# Nanobody substitutions against a bacterial STAS/SEC14 domain-containing protein

This site asks a binder to cover greasy side chains while accommodating the negative charges beside them. The target is a bacterial STAS/SEC14 domain-containing protein, and the surface in question is mostly helical, with one stretch rich in glutamate and aspartate and another offering isoleucine, leucine and valine. Nothing here is measured: structures and binding effects alike are model predictions.

Target sequence: MLEHGSFSMEINAQTLIIRCYGAWNIQTVIRMCQEYKEHVNSISDSPWACLVDFTQWELSTPEMWEHIDELNEWGNANNQKFEAVVCSLSIQKHLMEISHDVLTNVDARFFDNLTQAYEWLDEVGVYQQ

Starting nanobody: EVQLVESGGGLVQTGGSLRLSCTASGSISSFRAMGWYRQVPGTQYELVAGINSSGSIAYEDSVKGRFTISRDNAKNTLYLQMNSLKPEDTGMYYCAGIRRKLFRWSWGQGTQVTVSS

Residues are numbered sequentially along each chain, not by an antibody scheme. Both chains have an I98.

At the start, the binder's framework residues Y37, Y45 and W107 surround target P62, and its L47 rests on target I91 and L95. Binder R32 in CDR1 pairs with target D69, CDR2 lies near target H94 and I98, and CDR3 runs along the acidic helix. Each round makes substitutions in the template, the best design so far, and is compared with it.

## Round 1: I98M

I98M in CDR3 scores below the template. The binder's isoleucine only grazes target D69, and with methionine there is no reliable pose to inspect. Losing a branched side chain may loosen the loop, but so faint a contact explains little. The starting design remains the template.

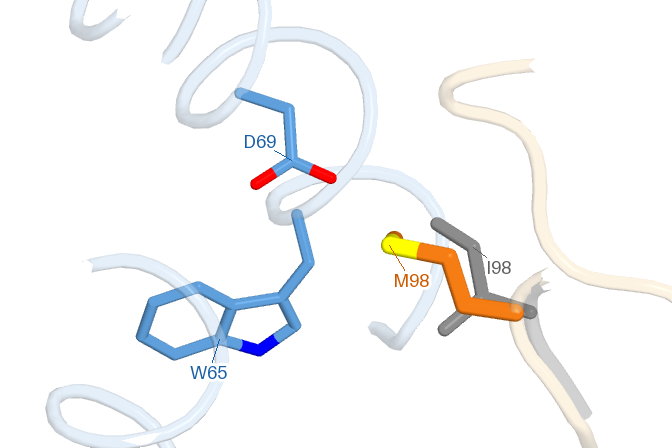
I98M near target W65 and D69, with the old side chain in gray, the new one in orange and target residues in blue. Throughout, dashed lines are the polar contacts of just the one model drawn; the text goes by what most predictions agree on, which may be fewer bonds.

## Round 2: F103L

F103L is predicted to destabilize the complex and is dropped. This CDR3 phenylalanine lies across target D69, E70 and E73, while the leucine variant cannot be placed with confidence. Acidic side chains have nonpolar stems, which a flat ring plausibly covers better than leucine does.

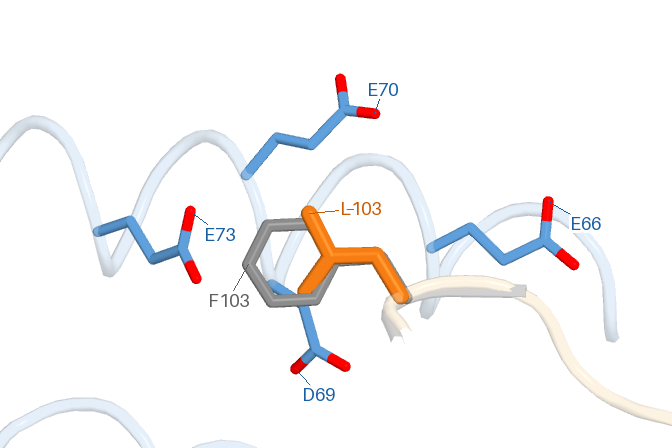
F103L beside target E66, D69, E70 and E73.

## Round 3: A33G

A33G in CDR1 scores far above the template and replaces it. The alanine presses on target I98, whereas glycine hardly reaches it. Elsewhere, binder F103 gains target V102 and binder W105 gains target I98, although binder R104 eases off target E66. Removing one methyl group seems to let larger side chains settle onto the hydrophobic patch.

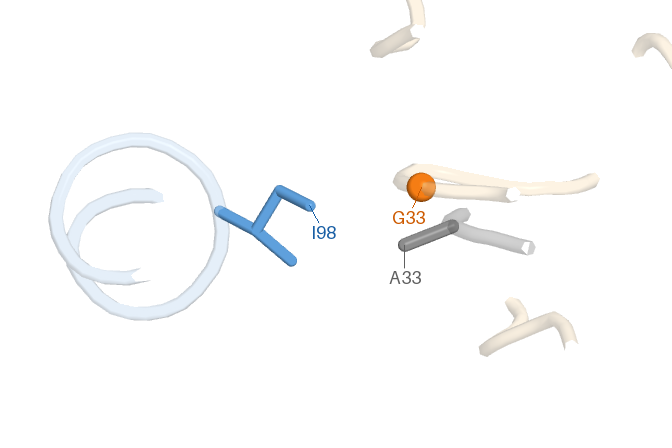
A33G next to target I98.

## Round 4: R32K/I51T/R100N

R32K/I51T/R100N is predicted to be very harmful and is discarded. In the template, binder R32 forms a salt bridge with target D69 and a hydrogen bond to the backbone of target I98. Binder I51 in CDR2 bonds through its backbone to target H94, and R100 in CDR3 has no stable partner. The variant has no dependable pose. Lysine may be unable to serve both of R32's partners, but that substitution is not isolated.

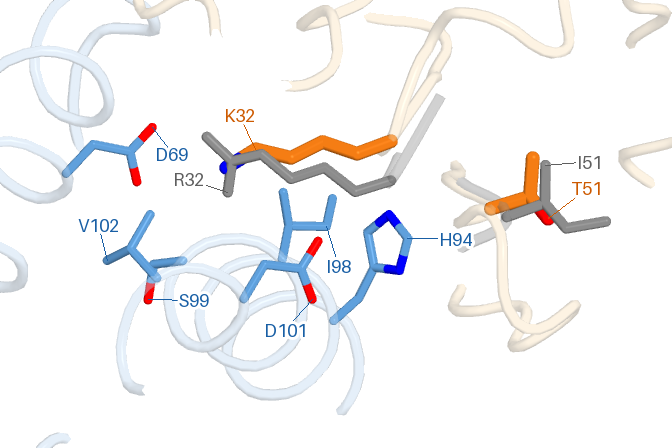
R32K and I51T with target D69, H94, I98, S99, D101 and V102.

## Round 5: I98M

On the template carrying G33, I98M is predicted to destabilize the complex severely. The binder's isoleucine now brushes target I98, and methionine again leaves the pose uncertain. The contacts offer no clear cause, and the template is unchanged.

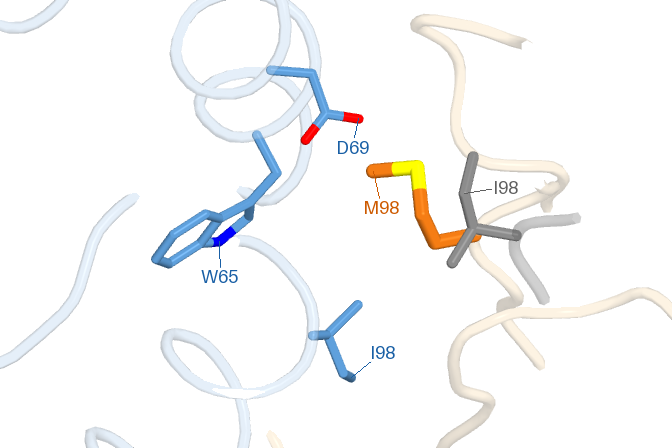
I98M among target W65, D69 and I98.

## Round 6: M34S/G50K/W105R

M34S/G50K/W105R scores far below the template and is set aside, with no credible pose. Binder M34 in CDR1 has no lasting target contact, G50 in CDR2 skims target H94, and W105 in CDR3 packs on target I98 while its backbone bonds to target E66. Two positive charges may be poor substitutes where the fit is tight or nonpolar, and serine at 34 could weaken the nanobody's core.

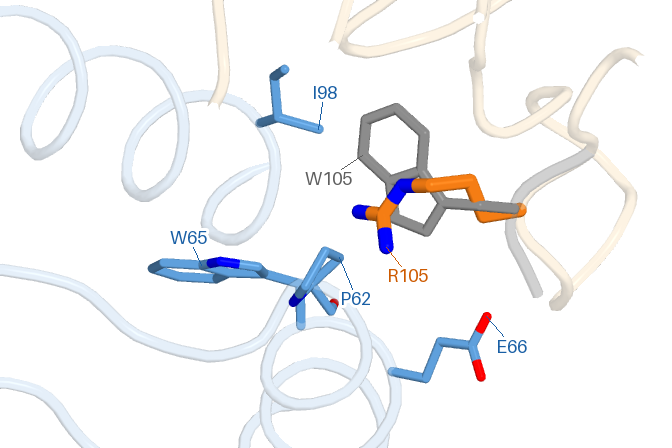
W105R laid onto the earlier design's pose, with target P62, W65, E66 and I98.

## Round 7: N52T/K101G/R104K

N52T/K101G/R104K is predicted to stabilize the complex, and all three substitutions enter the template. In CDR2, N52 packs on target H94, whereas T52 lightly touches target H94, E97 and I98; binder I51 also loses its backbone bond to H94. In CDR3, position 101 has no steady contact either way, but K104 lies against target E66, which the arginine only grazed. Lysine suits that acidic neighbor, though the credit cannot be divided.

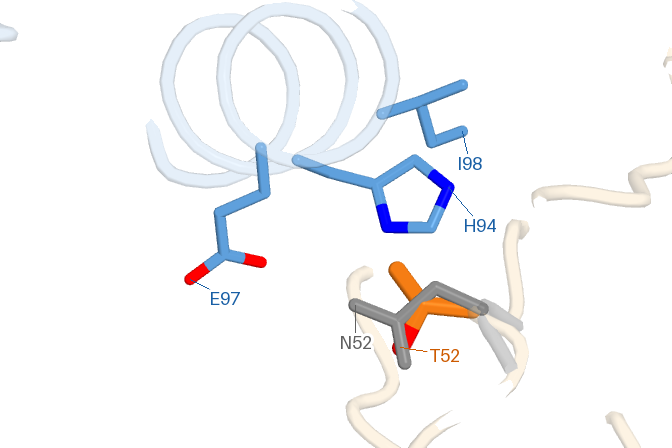
N52T facing target H94, E97 and I98.

## Round 8: G33A/T52N/K104R

G33A/T52N/K104R is predicted to be strongly harmful and is not kept. It restores three starting residues where binder G33 and T52 sit lightly against target I98 and binder K104 packs on target E66. No trustworthy pose results. Round 3 makes the returning methyl at 33 a likely contributor, but the other reversions may matter too.

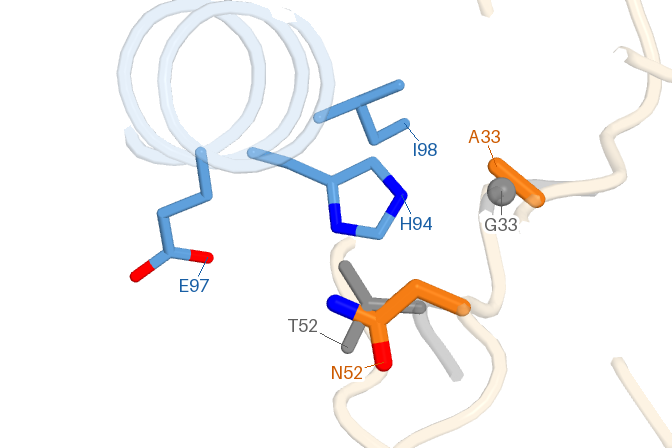
T52N and G33A with target H94, E97 and I98.

## Round 9: R32Y/R100Y/F103H

R32Y/R100Y/F103H scores well below the template, which stays. Binder R32 and R100 here form salt bridges with target D69 and D101, respectively, and binder F103 spans target D69, E70, E73 and V102. The variant's placement is unresolved. Tyrosines cannot replace those ion pairs, and histidine is smaller and more polar than phenylalanine, so either change could be costly.

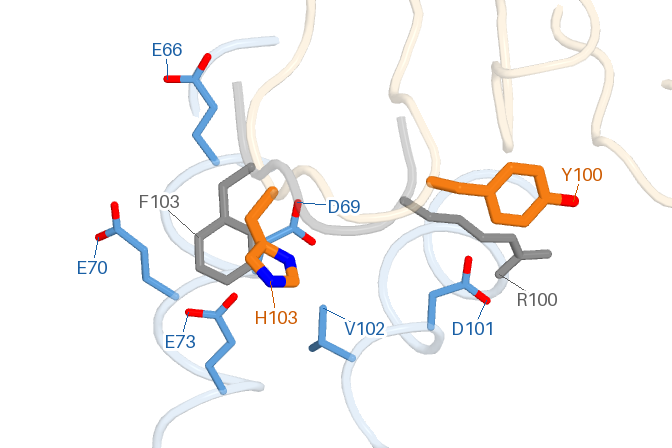
F103H and R100Y with target E66, D69, E70, E73, D101 and V102.

## Round 10: Y59M/L102H/K104S

Y59M/L102H/K104S is predicted to destabilize the complex markedly and is dropped. Binder position 59 in CDR2 keeps its backbone hydrogen bond to target S90, and position 102 in CDR3 still just reaches target D69. However, S104 barely meets target E66, where lysine packed, and binder A58 loses its packing on target S90. Giving up length and positive charge beside a glutamate is one plausible cost.

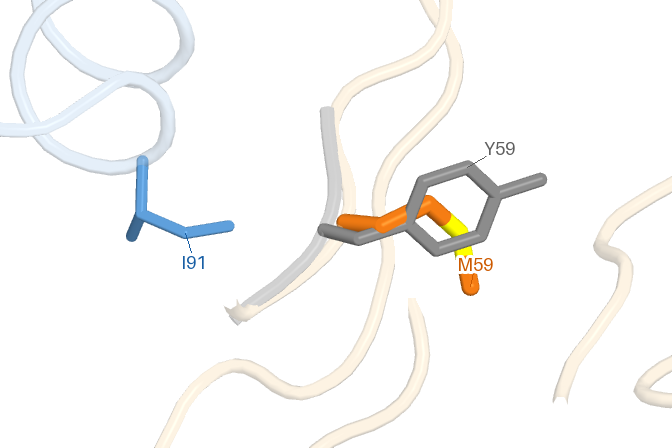
Y59M near target I91.

## Round 11: F103L

F103L alone scores far below the current template and is rejected again. Leucine keeps target D69, E70 and E73 but loses target V102. Binder T52 gains packing on target I98, while binder A58 loses it on target S90. Together with round 2, this suggests that hydrophobicity is not enough at 103: the ring's breadth and reach appear to matter.

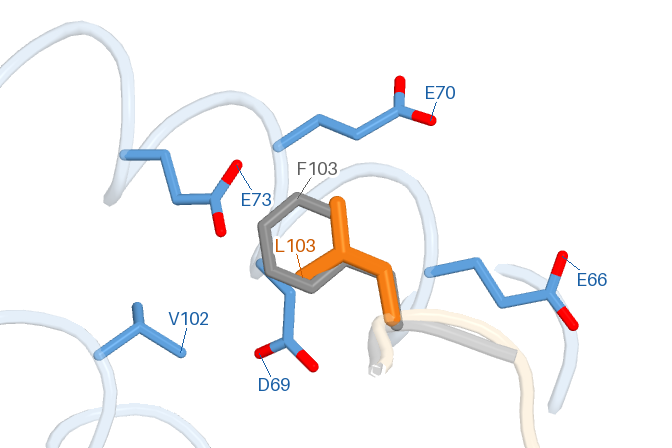
F103L with target E66, D69, E70, E73 and V102.

## Round 12: G50N/I98V/F103Y

For G50N/I98V/F103Y the prediction is substantial harm, so the template holds. Binder G50 and I98 lightly touch target H94 and I98, respectively, and binder F103 covers the acidic helix and target V102. The variant yields no convincing pose. Asparagine may crowd H94, or tyrosine's hydroxyl may fit poorly near the valine; the effects cannot be separated.

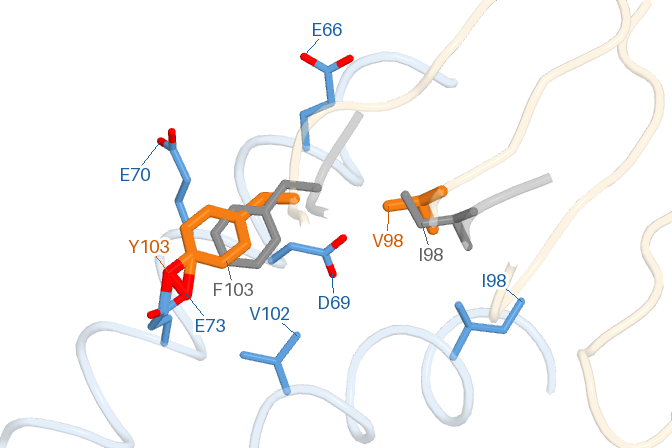
F103Y and I98V with target E66, D69, E70, E73, I98 and V102.

## Round 13: G33F/G50R/A58V

G33F/G50R/A58V scores far below the template and is abandoned. All three binder positions are small and close to the target: G33 by I98, G50 by H94, and A58 in CDR2 against S90 and H94. Enlarging them together leaves no reliable pose, probably because the added bulk holds the nanobody off this helix.

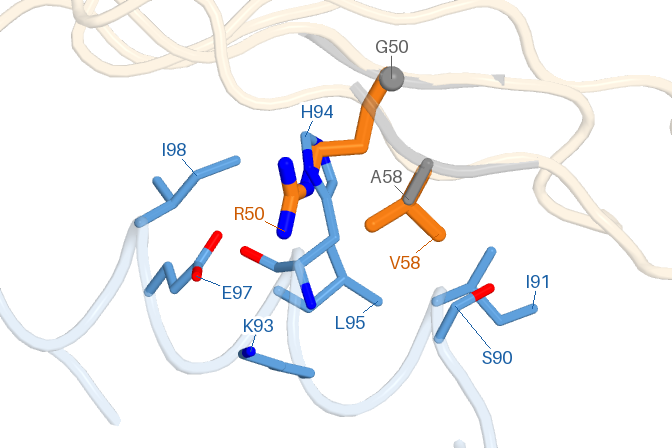
A58V and G50R laid onto the earlier design's pose, with target S90, I91, K93, H94, L95, E97 and I98.

## Round 14: S53G/I98M/L102I

S53G/I98M/L102I is predicted to be helpful and becomes the template. Binder M98 packs on target W65, E66 and I98, where isoleucine only brushed the last of these. Position 53 in CDR2 remains without a steady contact, and position 102 still grazes target D69. Binder R32 gains packing on target I98, while binder W105 leaves it to pack on target P62 and hydrogen-bond to its backbone.

Flexible methionine appears to fill the space between the helices. Yet it scores worse alone in rounds 1 and 5, so any benefit probably depends on its companions here or on the round 7 substitutions.

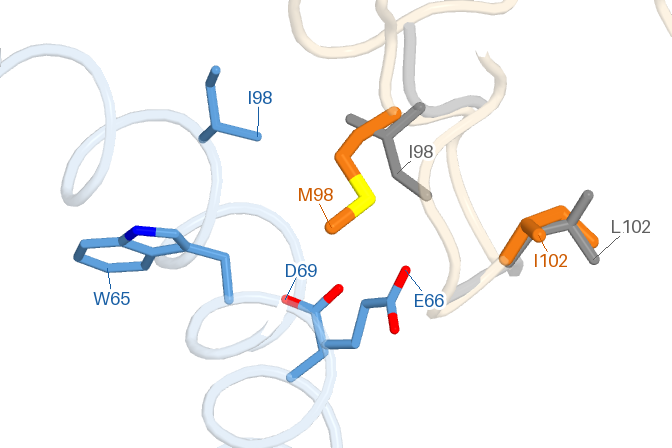
I98M and L102I with target W65, E66, D69 and I98.

## Round 15: G50S/S56Y/Y59S

G50S/S56Y/Y59S is predicted to destabilize the complex greatly and is not carried forward. In the template's CDR2, G50 skims target H94, S56 skims target H94 and E97, and Y59 makes a backbone bond to target S90. The variant cannot be docked with confidence. Crowding at 50 or 56 is possible, as is a loss of loop support from the tyrosine at 59.

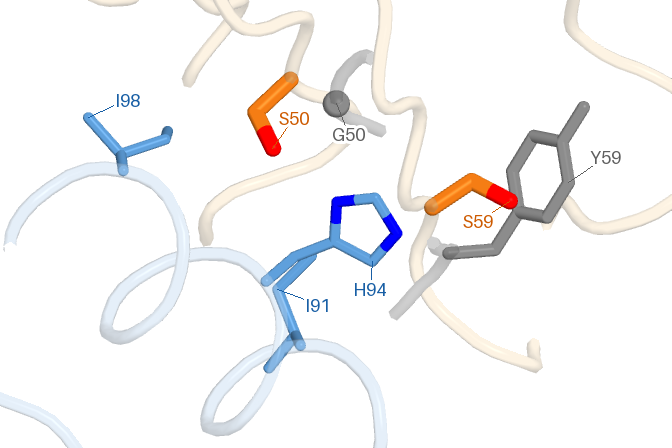
Y59S and G50S with target I91, H94 and I98.

## Round 16: F103K

F103K scores far below the template, which is retained. Lysine forms a salt bridge with target E73 and packs against it, but gives up target D69, E70 and V102. Binder M98 also loses its packing on target I98. One exposed ion pair seems a poor exchange for the ring's broad coverage, even on an acidic helix.

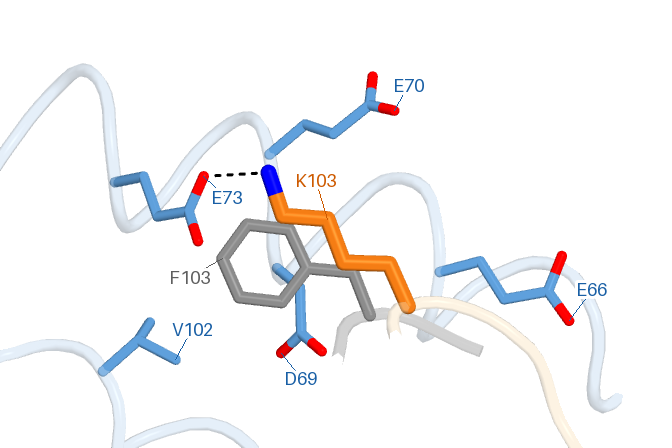
F103K with target E66, D69, E70, E73 and V102.

## Round 17: A58S/F103H/W105N

A58S/F103H/W105N is predicted to be very harmful and is discarded, with no dependable pose. Binder A58 rests on target S90 and H94, F103 spans the acidic helix and target V102, and W105 covers target P62, W65, E66 and L95. Making all three more polar, and shrinking both aromatics, probably sacrifices much of the buried surface.

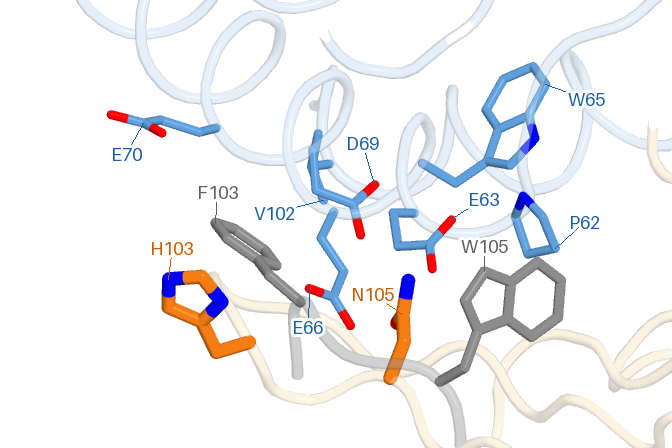
W105N and F103H with target P62, E63, W65, E66, D69, E70 and V102.

## The resulting design

The best design comes from round 14 and carries A33G/N52T/S53G/I98M/K101G/L102I/R104K. It scores far above the start, and its interface is predicted with confidence.

Final nanobody: EVQLVESGGGLVQTGGSLRLSCTASGSISSFRGMGWYRQVPGTQYELVAGITGSGSIAYEDSVKGRFTISRDNAKNTLYLQMNSLKPEDTGMYYCAGMRRGIFKWSWGQGTQVTVSS

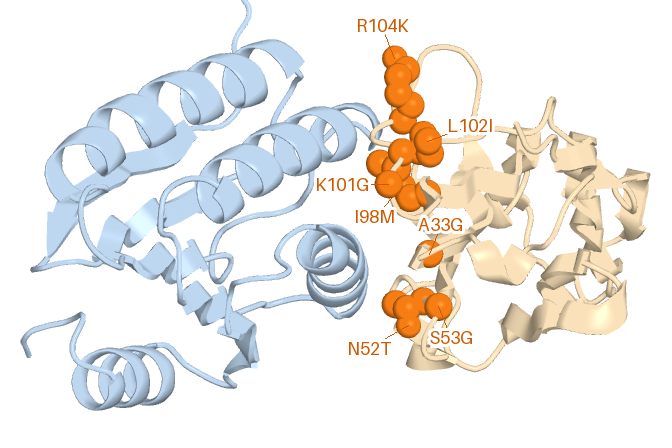
The whole final complex, with the target in pale blue, the binder in pale orange and side chains that differ from the start as orange spheres.

## What this target wants

The predictions favor broad packing edged with positive charge. The clearest preferences, both from single substitutions, are glycine over alanine at binder 33, beside target I98, and phenylalanine at binder 103, across target D69, E70, E73 and V102.

Binder W105 and the untested framework aromatics Y37, Y45 and W107 enclose target P62, while binder L47 covers target I91 and L95. Binder M98 reaches target W65, E66 and I98, but is favored only in combination. Long basic side chains meet the acids: binder R32 pairs with target D69, K104 pairs with target E66, and R100 lies against target D101. Near target S90 and H94, the modelled fit favors small residues at binder 50 and 58, with a backbone hydrogen bond from 59.

The predictions argue against bulk at 33, 50 and 58, polar replacements for W105, removal of the basic residues, and trading F103 for leucine or a salt bridge. Apart from those at 33 and 103, these cautions rest on grouped substitutions and are less certain.